The target is ribose-5-phosphate isomerase A from Nitrobacter hamburgensis.

Target sequence: MTLDALKRQAAARALEYVEDGMRLGLGTGSTAKHFVELLGERVRDGLKVVGVPTSEATRADAERCGIPLTTLDDLDRLDLTVDGADEIDPDLNLIKGGGGALLREKIVAAASERMIVIADETKWVAGLGRFPLPIEVIPFGLAATRRAIAEAFTKAGASGQMVVRKGPDGLAFVTDGGHWIFDAHLGQIPDASHLAGLLNPIPGVVEHGLFIGLARVAMLAGAQGIRVVERR

Starting nanobody, numbered sequentially along its chain: EVQLLESGGGLVQPGGSLRLSCAASGRPISKLIMAWFRQAPGKERELVSEIGRFGYIIYADSVKGRFTISRDNSKNTLYLQMNSLKPEDTAVYYCNAAVFRGFDEDSYWGQGTLVTVSS

Structure prediction before any mutation:
Amino acid sequence: MTLDALKRQAAARALEYVEDGMRLGLGTGSTAKHFVELLGERVRDGLKVVGVPTSEATRADAERCGIPLTTLDDLDRLDLTVDGADEIDPDLNLIKGGGGALLREKIVAAASERMIVIADETKWVAGLGRFPLPIEVIPFGLAATRRAIAEAFTKAGASGQMVVRKGPDGLAFVTDGGHWIFDAHLGQIPDASHLAGLLNPIPGVVEHGLFIGLARVAMLAGAQGIRVVERR
Amino acid sequence: EVQLLESGGGLVQPGGSLRLSCAASGRPISKLIMAWFRQAPGKERELVSEIGRFGYIIYADSVKGRFTISRDNSKNTLYLQMNSLKPEDTAVYYCNAAVFRGFDEDSYWGQGTLVTVSS
Repeated sequence: MTLDALKRQAAARALEYVEDGMRLGLGTGSTAKHFVELLGERVRDGLKVVGVPTSEATRADAERCGIPLTTLDDLDRLDLTVDGADEIDPDLNLIKGGGGALLREKIVAAASERMIVIADETKWVAGLGRFPLPIEVIPFGLAATRRAIAEAFTKAGASGQMVVRKGPDGLAFVTDGGHWIFDAHLGQIPDASHLAGLLNPIPGVVEHGLFIGLARVAMLAGAQGIRVVERR
Repeated sequence: EVQLLESGGGLVQPGGSLRLSCAASGRPISKLIMAWFRQAPGKERELVSEIGRFGYIIYADSVKGRFTISRDNSKNTLYLQMNSLKPEDTAVYYCNAAVFRGFDEDSYWGQGTLVTVSS
């Protein structure tokens, strides 16, 4: 079975939690795109929901699928967010941001009563950090921000090269918020919660890919079916 | 409050076919996630196939292309068509139904039906 087929199965399983009247956060990335497409099919069949997209890409996909959309200025809370992840550990802490949408994804997830993370089983890891950690930064003062981030890594027992993410044009990738991303190749992150706490106060850091305490449930699709993991 | 009753198991030669049935009562299967699991001697129970309320279908890699899950909502019955059976398909096959109440899941199991594939 292909990785894409597993992603679709995880998304289809998450759809079982959706009920009429829900206010939904709509994630970004290839797995979340399957969820948006499947949700759109149900809306066309009469399901009554409203969505808040986590990126301009997701907004466009959701509009194309006929999902009614709103904003977090119209709704200050959501019932359920469904989104993907780049890594998922046993405490349901995540690395996200491979798709460049981590800021809005984190804001939407934090506004939600529940977050379900959907993934193929290869995203399940014993410890975070093999996937490069995305850190969204303001371009102003980049060298100073890079130094402060490197110091935070050291304090958290981590180290690795930071690379400015490139877009398809070879220039720095620009997020929906107008920011840049460092991809930090740490290899392992001994204490993700500690590192997150060191990164957030840095003035040039907007947000980062460590999603601590946000995911309630993970749905992992593998050859043996869907594994549902709930946070303790 | 969902009761599941499997039938259709038996002894079959390699390469043969069987069709398992699971009669459900208590709730319409159209409102349930329905699945077949199997457990071979000395092994853990494993998912064979699942069909969701909205029509998604999952097959274990070991049965893909040989087994077909289906349901008949009017008869409230789940089916598993098993073709090209192999000795490694020998197991007790269980029908499973799941219902969600918000984020809580209730799960119901049948008694199982034995499938033996041997010459």

All structures and binding outcomes here are computed predictions, not measurements.

Q: If the binder carries G52R in CDR2, does its binding get stronger?

A: No, it is predicted to weaken. Arginine puts a long, charged side chain where glycine has none, but neither version can be placed reliably on the target, so no contact explains the loss. The starting sequence remains the working design.

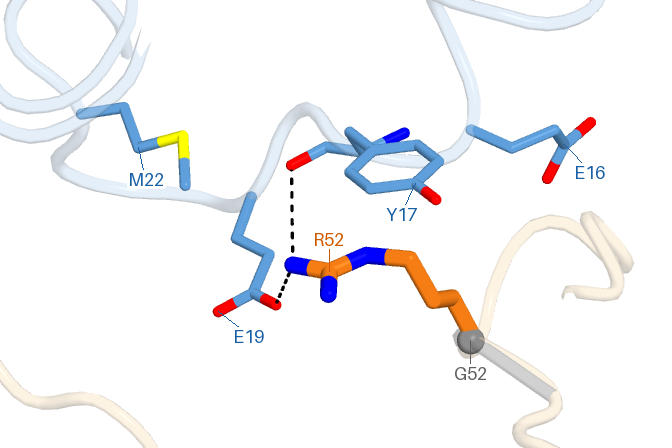
G52R near target E16, Y17, E19 and M22, with the old binder laid onto the new pose, the old side chain gray, the new one orange and target residues blue. Here and below, any dashes link polar atoms that lie close in one sampled model; the description keeps to bonds found in a majority of the models.

Q: Is complex formation favoured or disfavoured by F103Q in the binder's CDR3?

A: Disfavoured, by prediction. An aromatic ring gives way to a polar amide. The binding geometry is uncertain before and after, leaving the cause open, and F103 stays.

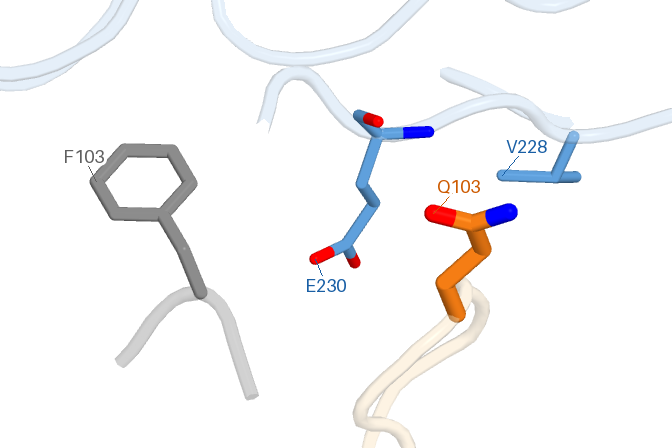
F103Q near target V228 and E230, with the old binder overlaid on the new pose.

Q: Before F100Y in CDR3 goes on the order sheet, does it hurt binding?

A: Yes, predicted binding suffers. The change adds only a hydroxyl to the ring, and without a dependable pose for either version, its surroundings are unknown. It is dropped.

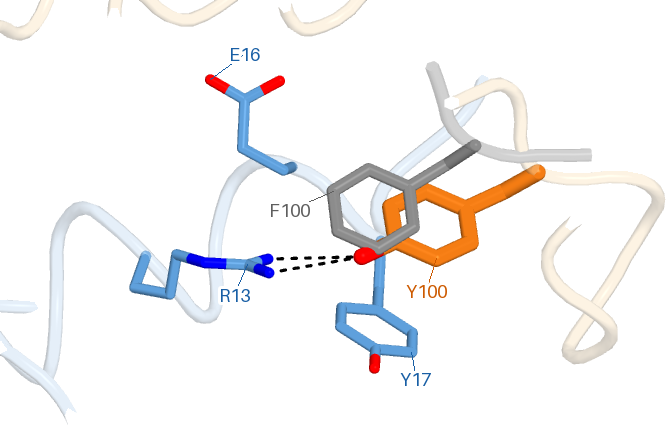
F100Y with target R13, E16 and Y17.

Q: Might the CDR2 variant I58F be expected to bind more poorly?

A: Yes, poorer binding is expected. A larger, flat ring replaces a branched aliphatic side chain, though neither complex is defined well enough to show why that matters. The binder keeps I58.

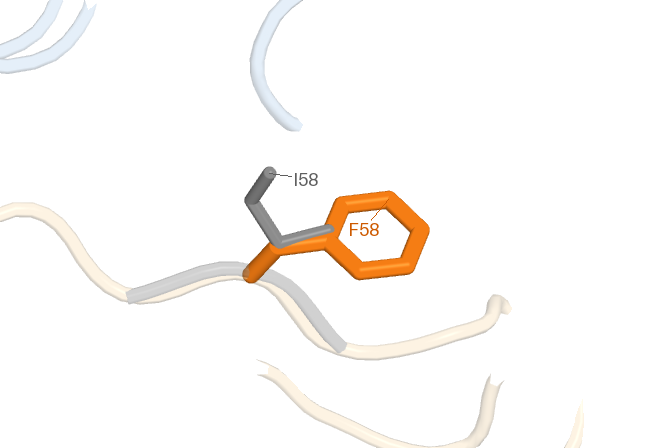
I58F, with the old binder laid onto the new pose and no target residue close enough to draw.

Q: Evaluate Y56L in CDR2 together with F103Q in CDR3: better binder, worse binder, or equivalent?

A: A worse binder, as modelled. Two aromatic rings go at once, and the placement remains unresolved. F103Q is already unfavourable alone, so this trial says little about Y56L. Neither is kept.

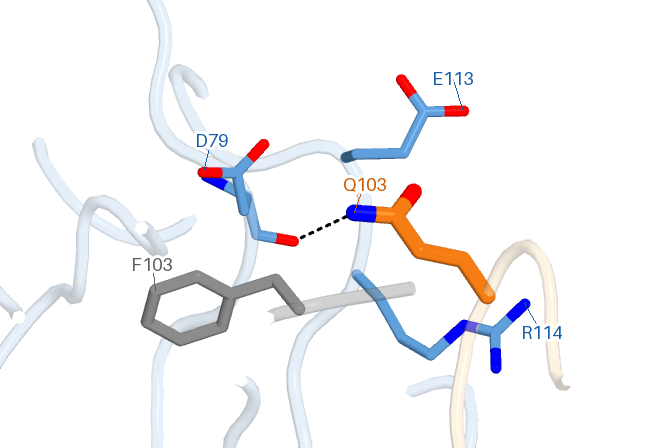
F103Q near target D79, E113 and R114, with the old binder superposed on the new pose.

Q: Gain, loss or no change from D104S in CDR3?

A: A predicted gain. With D104 the binder has no settled position; with S104 it takes one, and the serine hydrogen-bonds to target E230. Aspartate plausibly repels that glutamate, whereas a small, neutral hydroxyl can donate a hydrogen bond to it. D104S joins the working design.

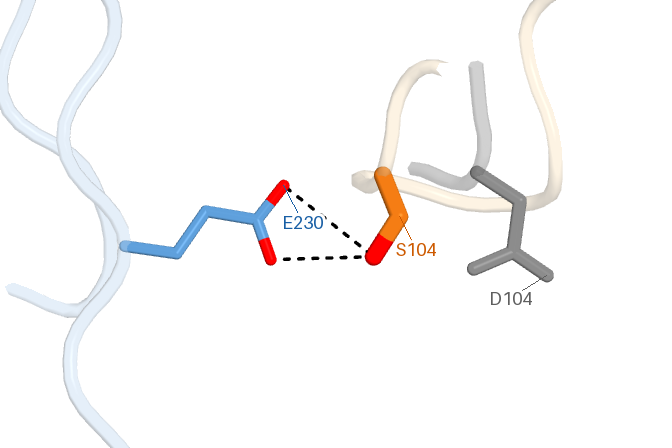
D104S with target E230.

Q: If the working design carries F103L and S104D in CDR3, does binding get stronger?

A: No, it is predicted to weaken greatly. Beforehand, binder F103 rests against target Y17, L80 and R114, while S104 bonds to target E230. Afterwards no reliable pose remains. Restoring aspartate probably restores the repulsion, but the cost of leucine cannot be separated out. Both changes are discarded.

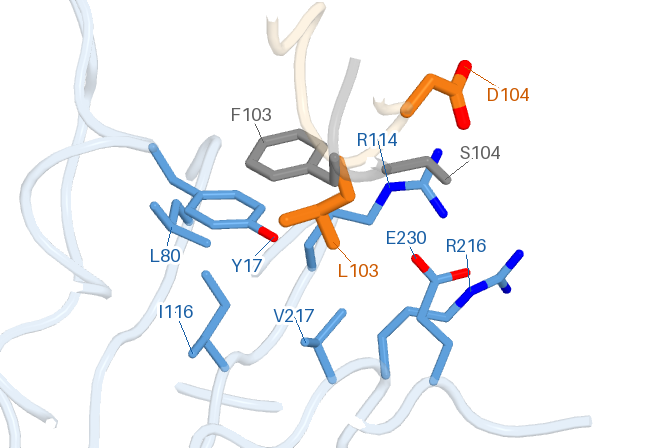
F103L and S104D with target Y17, L80, R114, I116, V217 and E230.

Q: Is complex formation favoured or disfavoured by I33P in CDR1 with E105Q in CDR3?

A: Strongly disfavoured in the prediction. Binder I33 lies against target R13 and E16. Binder E105 forms a salt bridge with target R13 and both touches and hydrogen-bonds to target Y17. The variant cannot be placed with confidence. Proline removes a backbone hydrogen-bond donor and glutamine removes the charge, so either could be responsible. I33 and E105 stay.

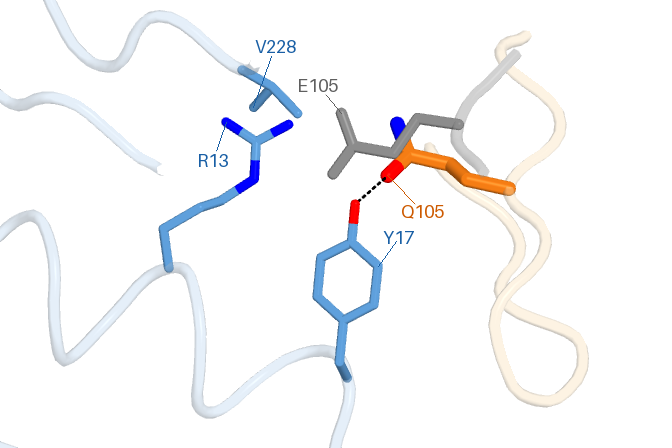
E105Q with target R13, Y17 and V228.

Q: Before R53K and Y59V, both in CDR2, are ordered, do they hurt binding?

A: Yes, computed binding suffers. Binder R53 holds target E16 through a salt bridge, packing and hydrogen bonds involving the backbone, while binder Y59 only grazes target M1. With both changed, the pose becomes uncertain. Lysine keeps the charge but may miss arginine's broad hydrogen-bonding group, although the trial does not isolate it. The working design is unchanged.

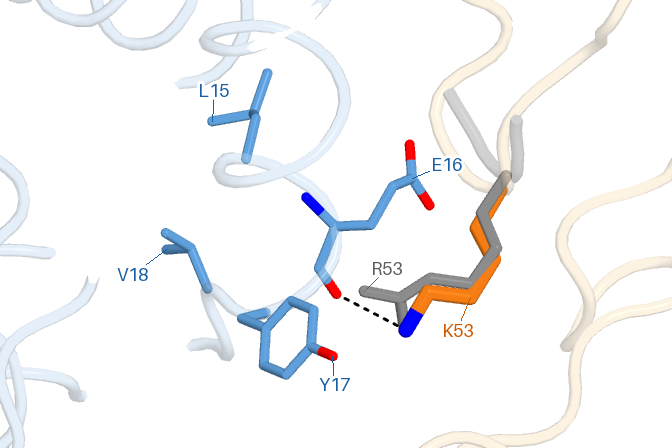
R53K with target L15, E16, Y17 and V18.

Q: Might the CDR2 variant I58L be expected to bind more poorly?

A: Yes, much poorer binding is expected. Binder I58 sits against target Q9, and the leucine version has no trustworthy pose. That contact hardly explains so large a loss. Since phenylalanine also loses here, isoleucine's branching next to the backbone may matter. I58 stays.

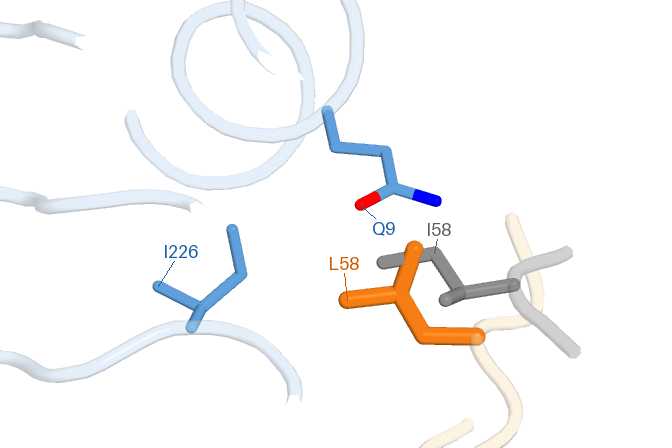
I58L with target Q9 and I226.

Q: Evaluate E105L in CDR3: better binder, worse binder, or equivalent?

A: A far worse binder, by prediction. Leucine can supply neither the salt bridge to target R13 nor the side-chain hydrogen bond to target Y17, and the binder loses its defined position. This lone change suggests that hydrophobic bulk cannot replace those polar links. E105 is retained.

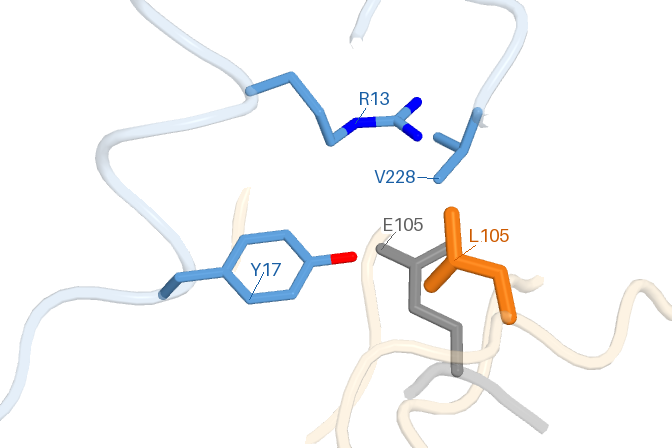
E105L with target R13, Y17 and V228.

Q: Gain, loss or no change from Y56I in CDR2?

A: A large predicted gain. Tyrosine lies against target Q9 and A12, whereas isoleucine meets target L38, a natural aliphatic partner. Elsewhere, binder framework residue L47 gains a backbone-to-backbone hydrogen bond with target A223, binder D61 bonds to the backbone of target T2, and binder E105 now packs against target R13. Binder R53 and F54 lose their packing with target E16. The smaller side chain may let the whole nanobody seat more favourably. Y56I joins D104S in the working design.

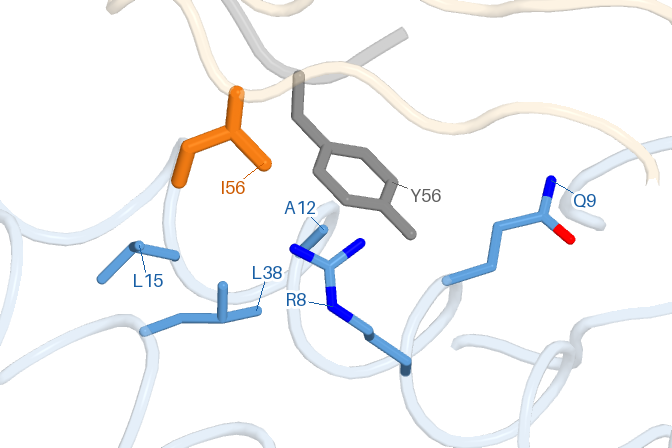
Y56I with target R8, Q9, A12, L15 and L38.

Q: If the binder carries F54Y in CDR2 and F100L in CDR3, does binding get stronger?

A: Yes, it is predicted to strengthen. Both positions keep their partners: target R42 for position 54, and target E16 and Y17 for position 100. Binder F103 also gains contact with target V217. A smaller residue at 100 may help CDR3 settle, but neither change can be credited alone. Both are carried forward.

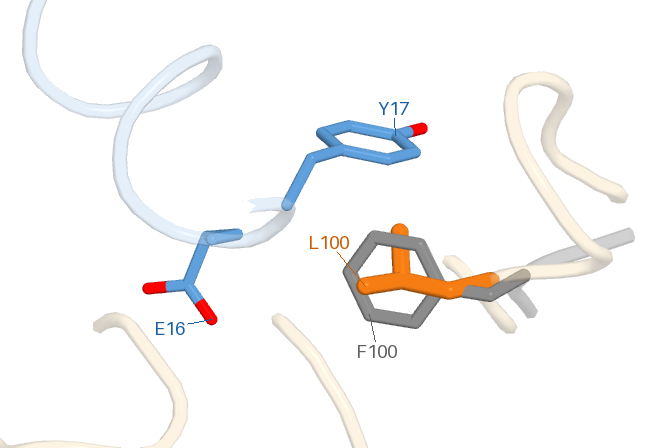
F100L with target E16 and Y17.

Q: Is complex formation favoured or disfavoured by L100W in CDR3?

A: Strongly disfavoured, as computed. Leucine touches target E16 and Y17; tryptophan keeps Y17, leaves E16 and reaches target R13, M219 and V228. Binder L47 picks up target M1 and Q9, and binder I56 picks up target R42. However, binder E44 and I58 lose their packing with target Q224 and Q9, respectively, and binder I57 loses its backbone hydrogen bond to target R8. The bulky ring seems to shift the binder, winning new contacts at the expense of better ones. L100 stays.

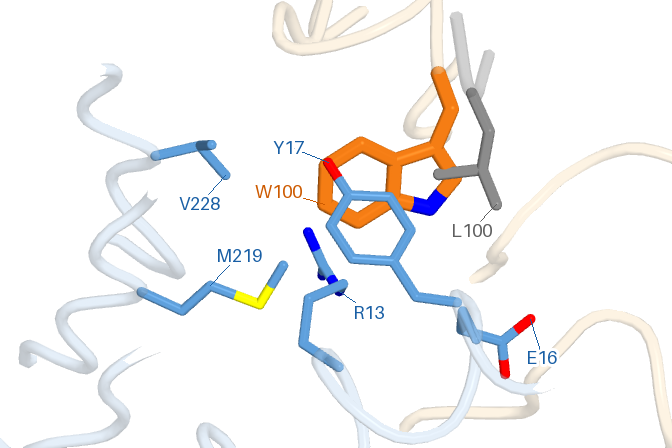
L100W with target R13, E16, Y17, M219 and V228.

Q: Before I56D in CDR2 and E105F in CDR3 go on the order sheet, do they hurt binding?

A: Yes, predicted binding suffers badly. In the working design, I56 contacts target L38, while E105 lies against target R13, Y17 and V228, making its salt bridge and hydrogen bond. The variant has no credible pose. Aspartate is a poor partner for leucine, and phenylalanine cannot form a salt bridge, so both may contribute. Neither is adopted.

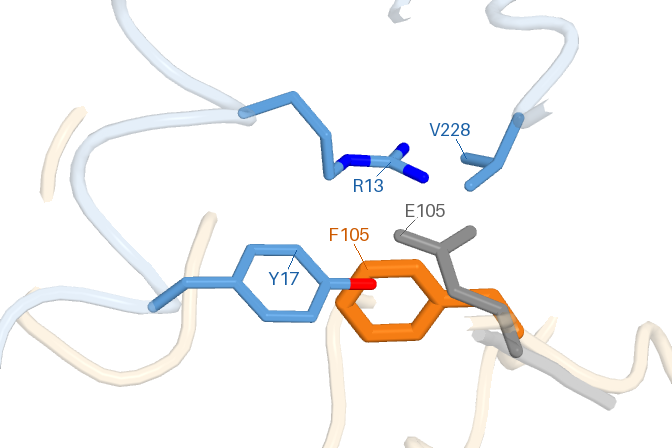
E105F near target R13, Y17 and V228, with the variant laid onto the earlier design's pose.

The best design overall carries F54Y, Y56I, F100L and D104S. It has a confidently modelled interface and is predicted to bind far better than the start.

Final sequence: EVQLLESGGGLVQPGGSLRLSCAASGRPISKLIMAWFRQAPGKERELVSEIGRYGIIIYADSVKGRFTISRDNSKNTLYLQMNSLKPEDTAVYYCNAAVLRGFSEDSYWGQGTLVTVSS

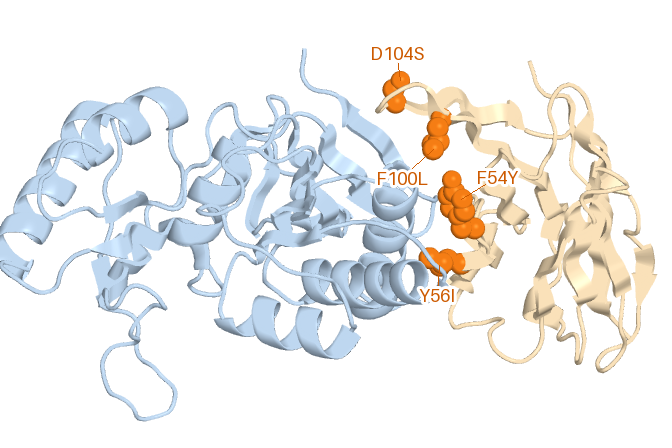
The final complex, with the target pale blue, the binder pale orange and side chains that differ from the start as orange spheres.

For this target, the predictions favour matched charges along the helix bearing R13, E16 and Y17: glutamate at binder position 105 for target R13 and Y17, and arginine at 53 for target E16. Opposite target E230, they favour a small, neutral hydrogen-bond donor, serine, at 104.

Around these polar links they favour closely fitting hydrophobic side chains. Binder I56 meets target L38, I58 covers target R8, Q9 and A12, and I33 and L100 both lie against target E16. Aromatic rings serve at binder 54, against target R42, and at 103, against target Y17, R114, I116 and V217. The framework also contributes, though no trial varies it: binder F37, E44 and L47 meet the target's A223 to G225 loop, and binder A60 and D61 meet the target's N-terminus.

The predictions argue against aspartate at binder 104, losing the acid at 105, tryptophan at 100, and even the conservative replacement of I58 by leucine.